# Designing a minibinder for DNA polymerase III subunit chi

The surface this binder covers is mostly a long stretch of loop, flanked by helices and a strand, with aromatic side chains and prolines lying among charged groups. It belongs to DNA polymerase III subunit chi from Alphaproteobacteria.

Target sequence: MKVRFYQLTSAPLGKVLPKLLEKIYEQRQRILVLCSNEETVQAFNEGLWTYRPTSFLPHGTSKEGDATNQPIWLSSKVEPLNGATVCVSIEPKKLEELSRFEVVVYLFESSRNAAFISLWQECQNKKIETVFWDQDVEGAWVEKVAAEVG

Starting binder, 65 residues: MEKAIEELKKGTLTEEQEQFVRFLIIWYIRYKKRVVEKAPTEEYLESELEYAEEIFNSKLEKILQ

The predicted pose of the binder on its target:
């Protein structure tokens, strides 16, 4: 299991998530997007339909069904019905619940980072391969070393 | 669409490529259905269907690489 942290300082989650998903999709990986509740699932589902200018992102939820034909599956439950090996979690889900994934990505805003920083510390204590990305004032991704996190 | 079907018929694609071509086809059908249902004008509909075809072809080419 590899874990990656993306802390959003300047760019909104709704703009960043589609770009991240597109990058992973283009590597021919299947994705579970894990949200806190069904309301958030449907908000991101709709947002992915309208995202432009660079995205054509096949995706679905339990509302659409047919999970095996959805390379991007959005859910409030850890149920990779589409065969996802990558989990993009906007919810600070415990590492134990995500152990089935080859790659776990936590995507979160700095304003609510406390639980995600705790998850990062747990990854360090368990010596899990991790990378922590933060944004500079211009929105560029900057890798943080362990001493710089938290 | 017809190019994607031709590539599937050739049998030269990897299992991974075939899977992603199938994802793309299913999504293209769903996208066009949504555009038809939500289009406020004929001009919007025509523009969105042209966009969908362009993106489909672009994504197909990436899969075939």
């Amino acid at each position: 299991m590899k874990v990656r942290f993306y802390q959003l300082t300047s760019a909104p989650l709704g703009k960043v998530l589609p770009k991240l998903l597109e990058k992973i999709y283009e590597q021919r990986q299947r994705i579970l997007v894990l949200c806190s509740n069904e309301e958030t699932v449907q908000a991101f589902n709709e947002g992915l339909w309208t995202y432009r200018p660079t995205s054509f992102l096949p995706h679905g939820t339990s509302k659409e069904g047919d999970a095996t034909n959805q390379p991007i599956w959005l859910s409030s439950k850890v149920e990779p019905l589409n065969g996802a090996t990558v989990c993009v979690s906007i919810e600070p889900k415990k590492l134990e619940e995500l152990s089935r994934f080859e790659v776990v990505v936590y995507l979160f805003e700095s304003s609510r980072n406390a639980a995600f920083i705790s998850l990062w510390q747990e990854c360090q204590n368990k010596k899990i391969e991790t990378v922590f990305w933060d944004q500079d004032v211009e929105g560029a991704w900057v890798e943080k070393v362990a001493a710089e996190v938290g | 669409m017809e190019k994607a079907i031709e590539e599937l018929k050739k049998g030269t694609l990897t299992e991974e490529q075939e899977q992603f071509v199938r994802f793309l086809i299913i999504w293209y059908i769903r996208y066009k259905k949504r555009v038809v249902e939500k289009a406020p004008t004929e001009e919007y509909l025509e523009s969105e269907l042209e966009y969908a075809e362009e993106i489909f072809n672009s994504k197909l080419e990436k899969i075939l690489q």

The binder meets the target with its second and third helices. Each round makes substitutions in the template, the best design so far, and is compared with it. All structures and effects on binding come from a structure prediction model, so they are presumably reasonable guesses, but none is measured.

## Y to R at position 31

Binder Y31, on the second helix, rests against target W49. What is the expected effect of arginine here?

It is expected to enhance binding. The arginine still lies against W49 and adds a hydrogen bond to the backbone of target P53, a plausible source of the gain. The whole binder also shifts, giving up its contacts with target R52 while binder F20 and F23 make new ones. This design becomes the template.

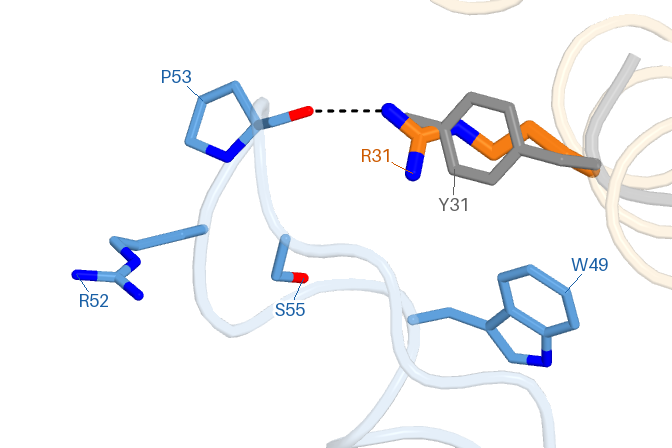
Y to R at position 31 near target W49 and P53, with the old side chain gray, the new one orange and target residues blue. The close-ups each come from a single predicted structure, whose polar contacts are dashed; the text follows the consensus of the predictions, so the two can differ.

## E to K at position 16, Q to M at position 19

Earlier on that helix, binder E16 forms a salt bridge with target R28, and Q19 hydrogen-bonds to target R30 and N69. Do lysine and methionine bring about stronger binding?

No, predicted binding roughly matches the template, which stays. The new side chains lie against target R28 and R30 without the polar bonds, suggesting that those bonds contribute little or are easily offset.

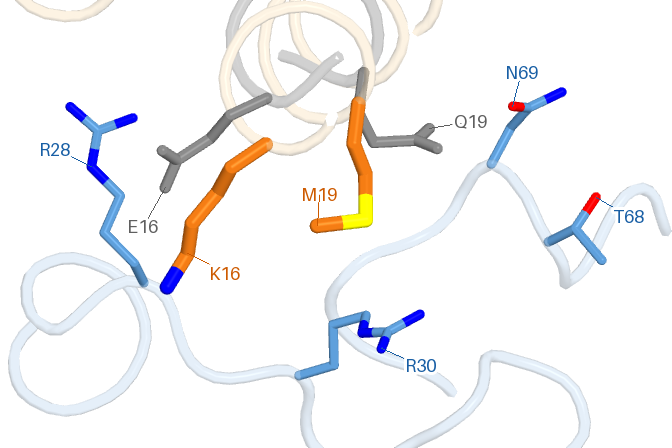
E to K at position 16 and Q to M at position 19, beside target R28, R30 and N69.

## F to K at position 23

Binder F23, midway along the second helix, touches target Y25, R30, P58, N69, Q70 and P71. Is the lysine variant a stronger binder?

No, it is predicted to be far weaker and is dropped. The model cannot place it reliably, so there are no new contacts to read. Losing the ring while bringing a positive charge near target R30 is a likely cause.

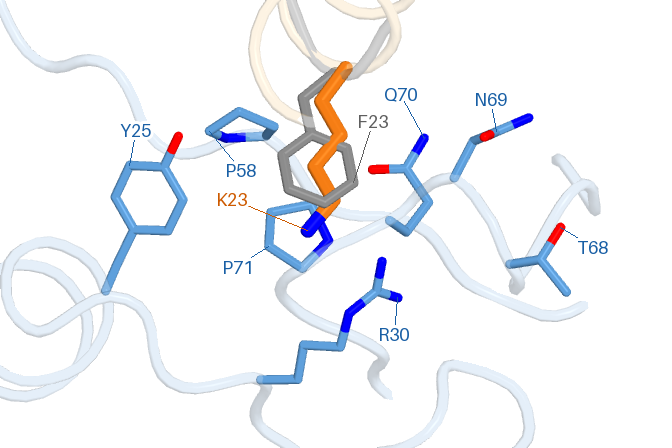
F to K at position 23, laid onto the template's pose near target R30, P58 and P71.

## F to P at position 23, K to V at position 38

Binder F23 now becomes proline, while K38, which pairs with target E46 from farther along the helix, becomes valine. What should happen to binding?

It is expected to diminish, so the template stands. The proline reaches only target P71, and the valine finds no lasting partner. Proline also tends to disrupt helices, but the lost salt bridge may share the blame.

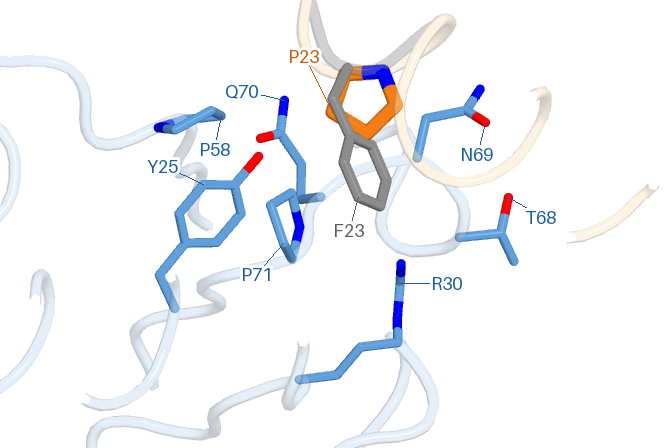
F to P at position 23, with target R30, N69 and P71.

## F to Y at position 23

Tyrosine adds a hydroxyl to the binder ring lying among target R30, P58 and P71. Does it improve on the template?

Yes, stronger binding is predicted, and tyrosine is carried forward. The ring keeps most of its neighbors and now hydrogen-bonds to target R30. That arginine seems to reward a partner able to accept a hydrogen bond.

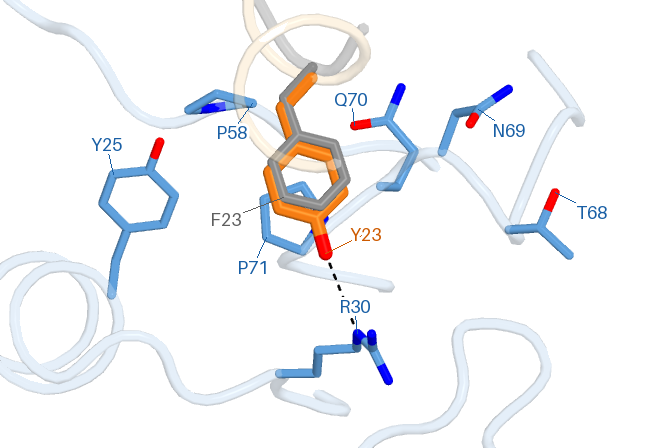
F to Y at position 23, among target R30, P58, N69 and P71.

## Y to E at position 23, I to S at position 26

Binder Y23 bonds to target R30, while I26, a turn away, only grazes target D66, N69 and Q70. Is a variant with glutamate and serine a stronger binder?

Yes, it is predicted to be stronger and becomes the template. The glutamate forms salt bridges with target R28 and R30, and the serine hydrogen-bonds to target D66 and Q70. Both appear to suit their polar surroundings, though we cannot divide the credit.

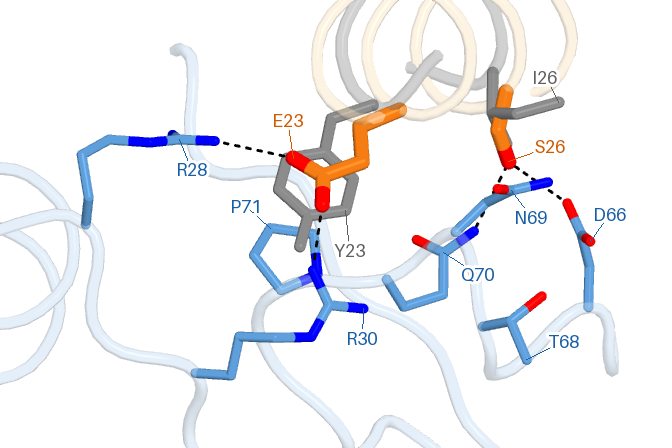
Y to E at position 23 and I to S at position 26, facing target R28, R30, D66 and Q70.

## Q to R at position 19

Binder Q19 hydrogen-bonds to the backbone of target T68. What effect should we expect from arginine?

Essentially none is expected, and glutamine stays. The arginine lies against the like-charged target R30, and binder E23 loses its bridge to target R28. These contacts look unfavorable and do not explain the unchanged result.

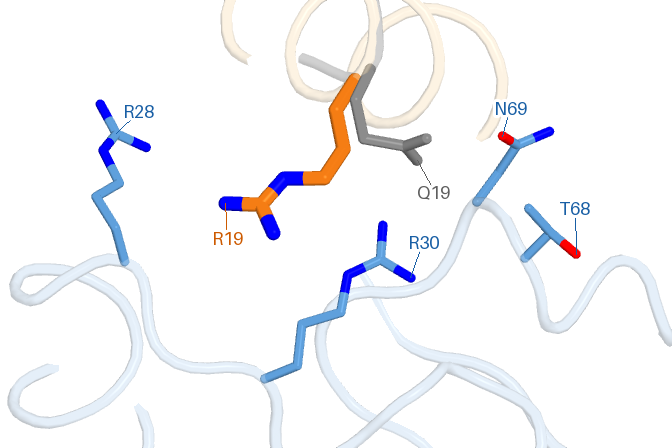
Q to R at position 19, near target R30 and T68.

## R to F at position 34, E to I at position 48

Binder R34 pairs with target E46 and touches W49, whereas E48, on the binder's third helix, has no consistent partner. Do phenylalanine and isoleucine strengthen binding?

Yes, according to the prediction, and both enter the template. The phenylalanine covers target E46, W49 and T50. The isoleucine meets target P53, and binder Y51 and I55 settle against target P53 and T54. Added nonpolar contact may outweigh the lost polar bonds, including those to target E46, R28 and D66, but neither substitution is tested alone.

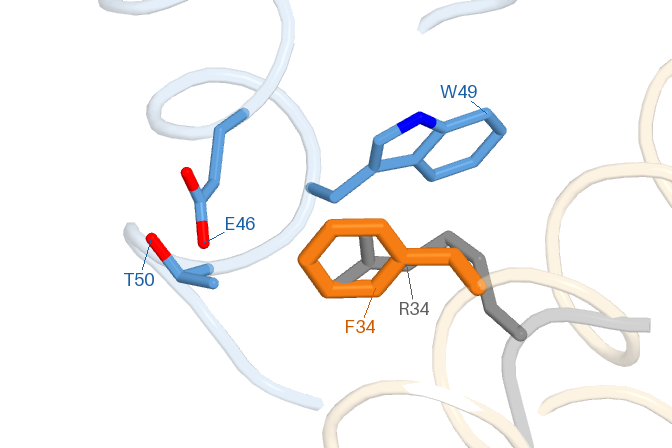
R to F at position 34, against target E46, W49 and T50.

## E to W at position 16, W to V at position 27

Binder E16 by now makes no regular contact, while W27 sits against target W49, F56 and P58. With tryptophan at 16 and valine at 27, do we have a stronger binder?

No, it is predicted to be much weaker, and neither is kept. The new tryptophan touches target R28, and the valine retains the neighbors of W27. Being so much smaller, valine probably fills that hydrophobic space poorly, although position 16 could also contribute.

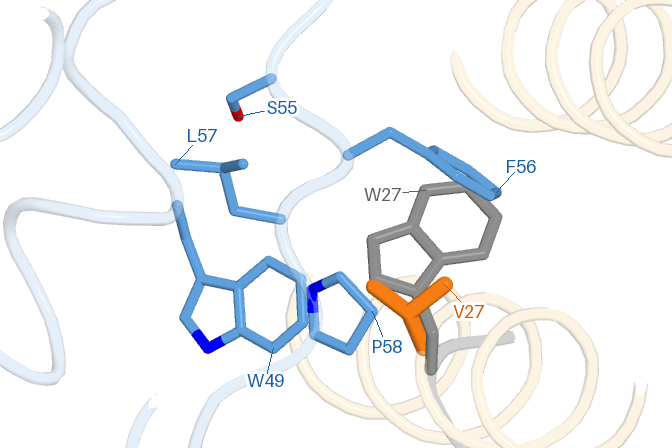
W to V at position 27, with target W49, F56 and P58.

## E to Q at position 23, W to K at position 27

Binder E23 pairs with target R30, and W27 lies on the hydrophobic patch around target F56. What is the expected effect of glutamine and lysine?

Binding is expected to fall sharply, and the template remains. No trustworthy placement emerges. Neutralizing the glutamate and putting a charge into a nonpolar site are both plausible causes.

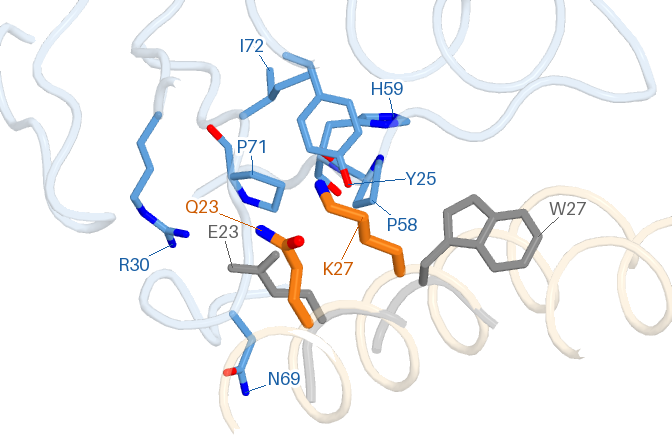
E to Q at position 23 and W to K at position 27, laid onto the template's pose near target R30, P58 and P71.

## F to N at position 34

Binder F34 spans target E46, W49 and T50. Does the smaller, polar asparagine give stronger binding?

No, predicted binding is about level, so phenylalanine stays. Asparagine hydrogen-bonds to E46 and still touches W49. A ring therefore seems unnecessary here, a caution against crediting it for the earlier gain.

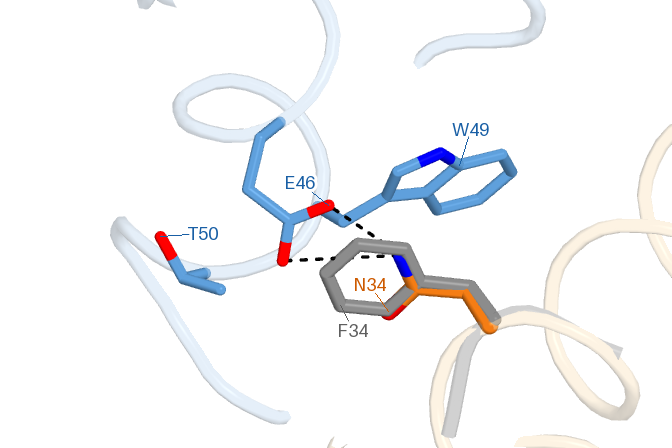
F to N at position 34, beside target E46, W49 and T50.

## R to M at position 30, F to W at position 34

The binder's own R30 touches target W49 and bonds to the backbone of target E64 and G65, while its F34 rests on target E46, W49 and T50. Is the methionine and tryptophan variant stronger?

No, it is predicted to bind about as well and is not adopted. Methionine lies against target W49, E64 and Q70, and tryptophan keeps the phenylalanine's neighbors while hydrogen-bonding to E46. These contacts may make up for the lost backbone bonds.

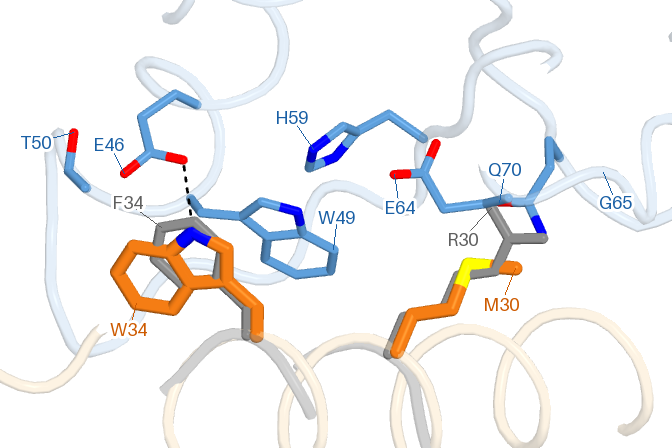
R to M at position 30 and F to W at position 34, near target E46, W49, E64 and Q70.

## R to K at position 22, E to P at position 23

Binder R22 just brushes target N69, next to the salt bridge between binder E23 and target R30. What should lysine and proline do?

They are expected to diminish binding greatly and are discarded. Lysine is as marginal as arginine was. Proline touches target N69 and P71, but the salt bridge goes, as do the hydrogen bonds of binder Q19. A mid-helix proline with no charge is the likelier culprit.

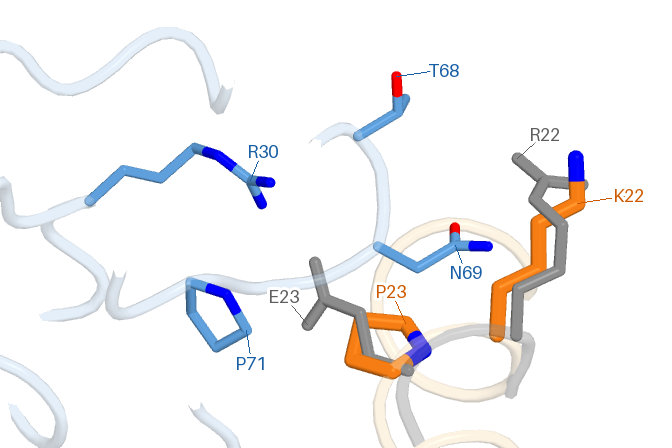
R to K at position 22 and E to P at position 23, with target R30, N69 and P71.

## Y to L at position 51, K to V at position 59

On the third helix, binder Y51 contacts target P53 and T54, and K59 leans on target F56. Do leucine and valine bind more strongly than the template?

No, the prediction is much the same, and the template holds. Both keep the old partners, suggesting that nonpolar contact suffices, even though binder R31 and I48 lose touch with target P53.

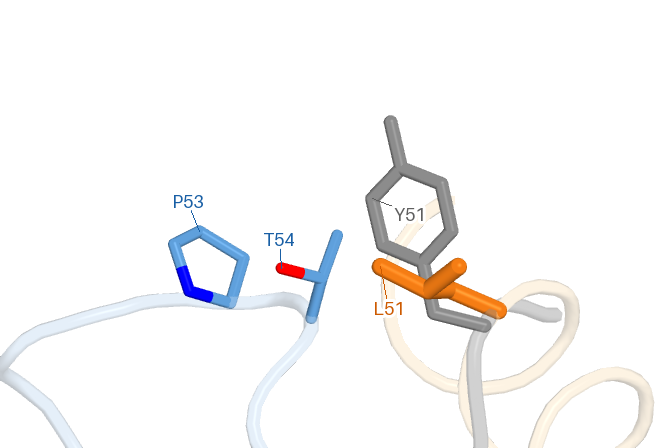
Y to L at position 51, against target P53 and T54.

## E to D at position 16, Y to F at position 51

Binder E16 has no settled partner, and Y51 lies on target P53 and T54. Is a variant with aspartate and phenylalanine stronger?

No, it is predicted to bind similarly and is set aside. Aspartate stays unengaged and phenylalanine keeps the same contacts, so the tyrosine hydroxyl appears dispensable.

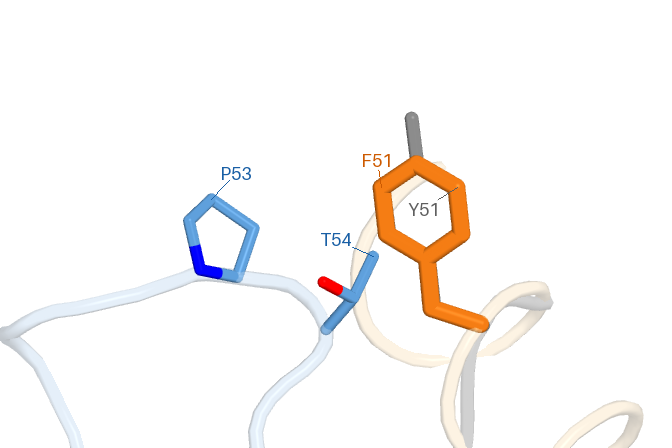
Y to F at position 51, beside target P53 and T54.

## E to L at position 23, R to M at position 31

Binder E23 pairs with target R30, and R31 bonds to the backbone of target W49 and P53. What do we expect from leucine and methionine?

A large loss of binding is expected, leaving the template in place. Leucine touches target P58 and P71, and methionine touches W49, but the polar bonds at both positions vanish, along with those of binder Q19 and S26. These nonpolar chains seem unable to compensate, though the share of each is unknown.

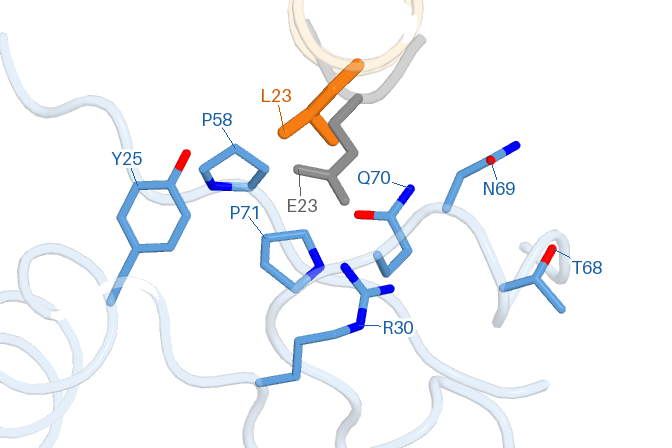
E to L at position 23, among target R30, P58 and P71.

## Y to L at position 51

Here binder Y51, against target P53 and T54, changes on its own. Does leucine bring about stronger binding?

No, predicted binding again matches the template, and tyrosine stays. Leucine touches the same residues, so this site apparently does not need an aromatic ring.

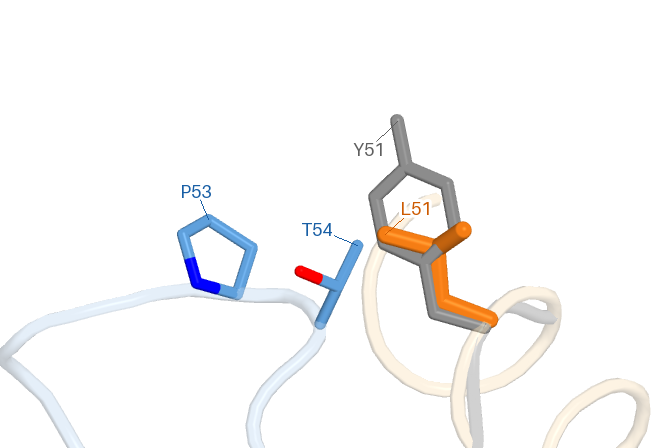
Y to L at position 51 as a single substitution, with target P53 and T54.

## The resulting design

The best design comes from round 8. It differs from the start at E23, S26, R31, F34 and I48, and is predicted to bind far better, with a confidently modelled interface.

Its sequence: MEKAIEELKKGTLTEEQEQFVRELISWYIRRKKFVVEKAPTEEYLESILEYAEEIFNSKLEKILQ

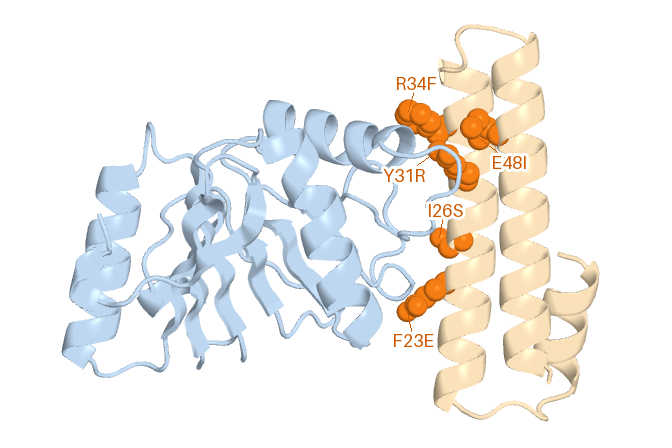
The final complex, with the target pale blue, the binder pale orange and the side chains that differ from the start as orange spheres.

## What this target wants from a binder

The predictions favor a hydrophobic center with polar anchors around it, carried mainly by the second helix. Binder W27 covers target W49, F56 and P58, with F20 and L24 also on F56. Position 23 does best with a partner for target R30: tyrosine helps, and glutamate does better still when accompanied by serine at 26. At position 31, arginine is favored over tyrosine, probably because it bonds to the target backbone.

The third helix supplies nonpolar contact along target P53, T54 and F56 through positions 48, 51, 55 and 59, with tyrosine, phenylalanine and leucine about equal at 51. Positions 19, 30 and 34 appear tolerant, accepting both polar and nonpolar side chains.

The predictions argue against lysine at 23 and, from paired substitutions only, against proline there, a small or charged residue at 27, and stripping the polar groups from 23 and 31 together.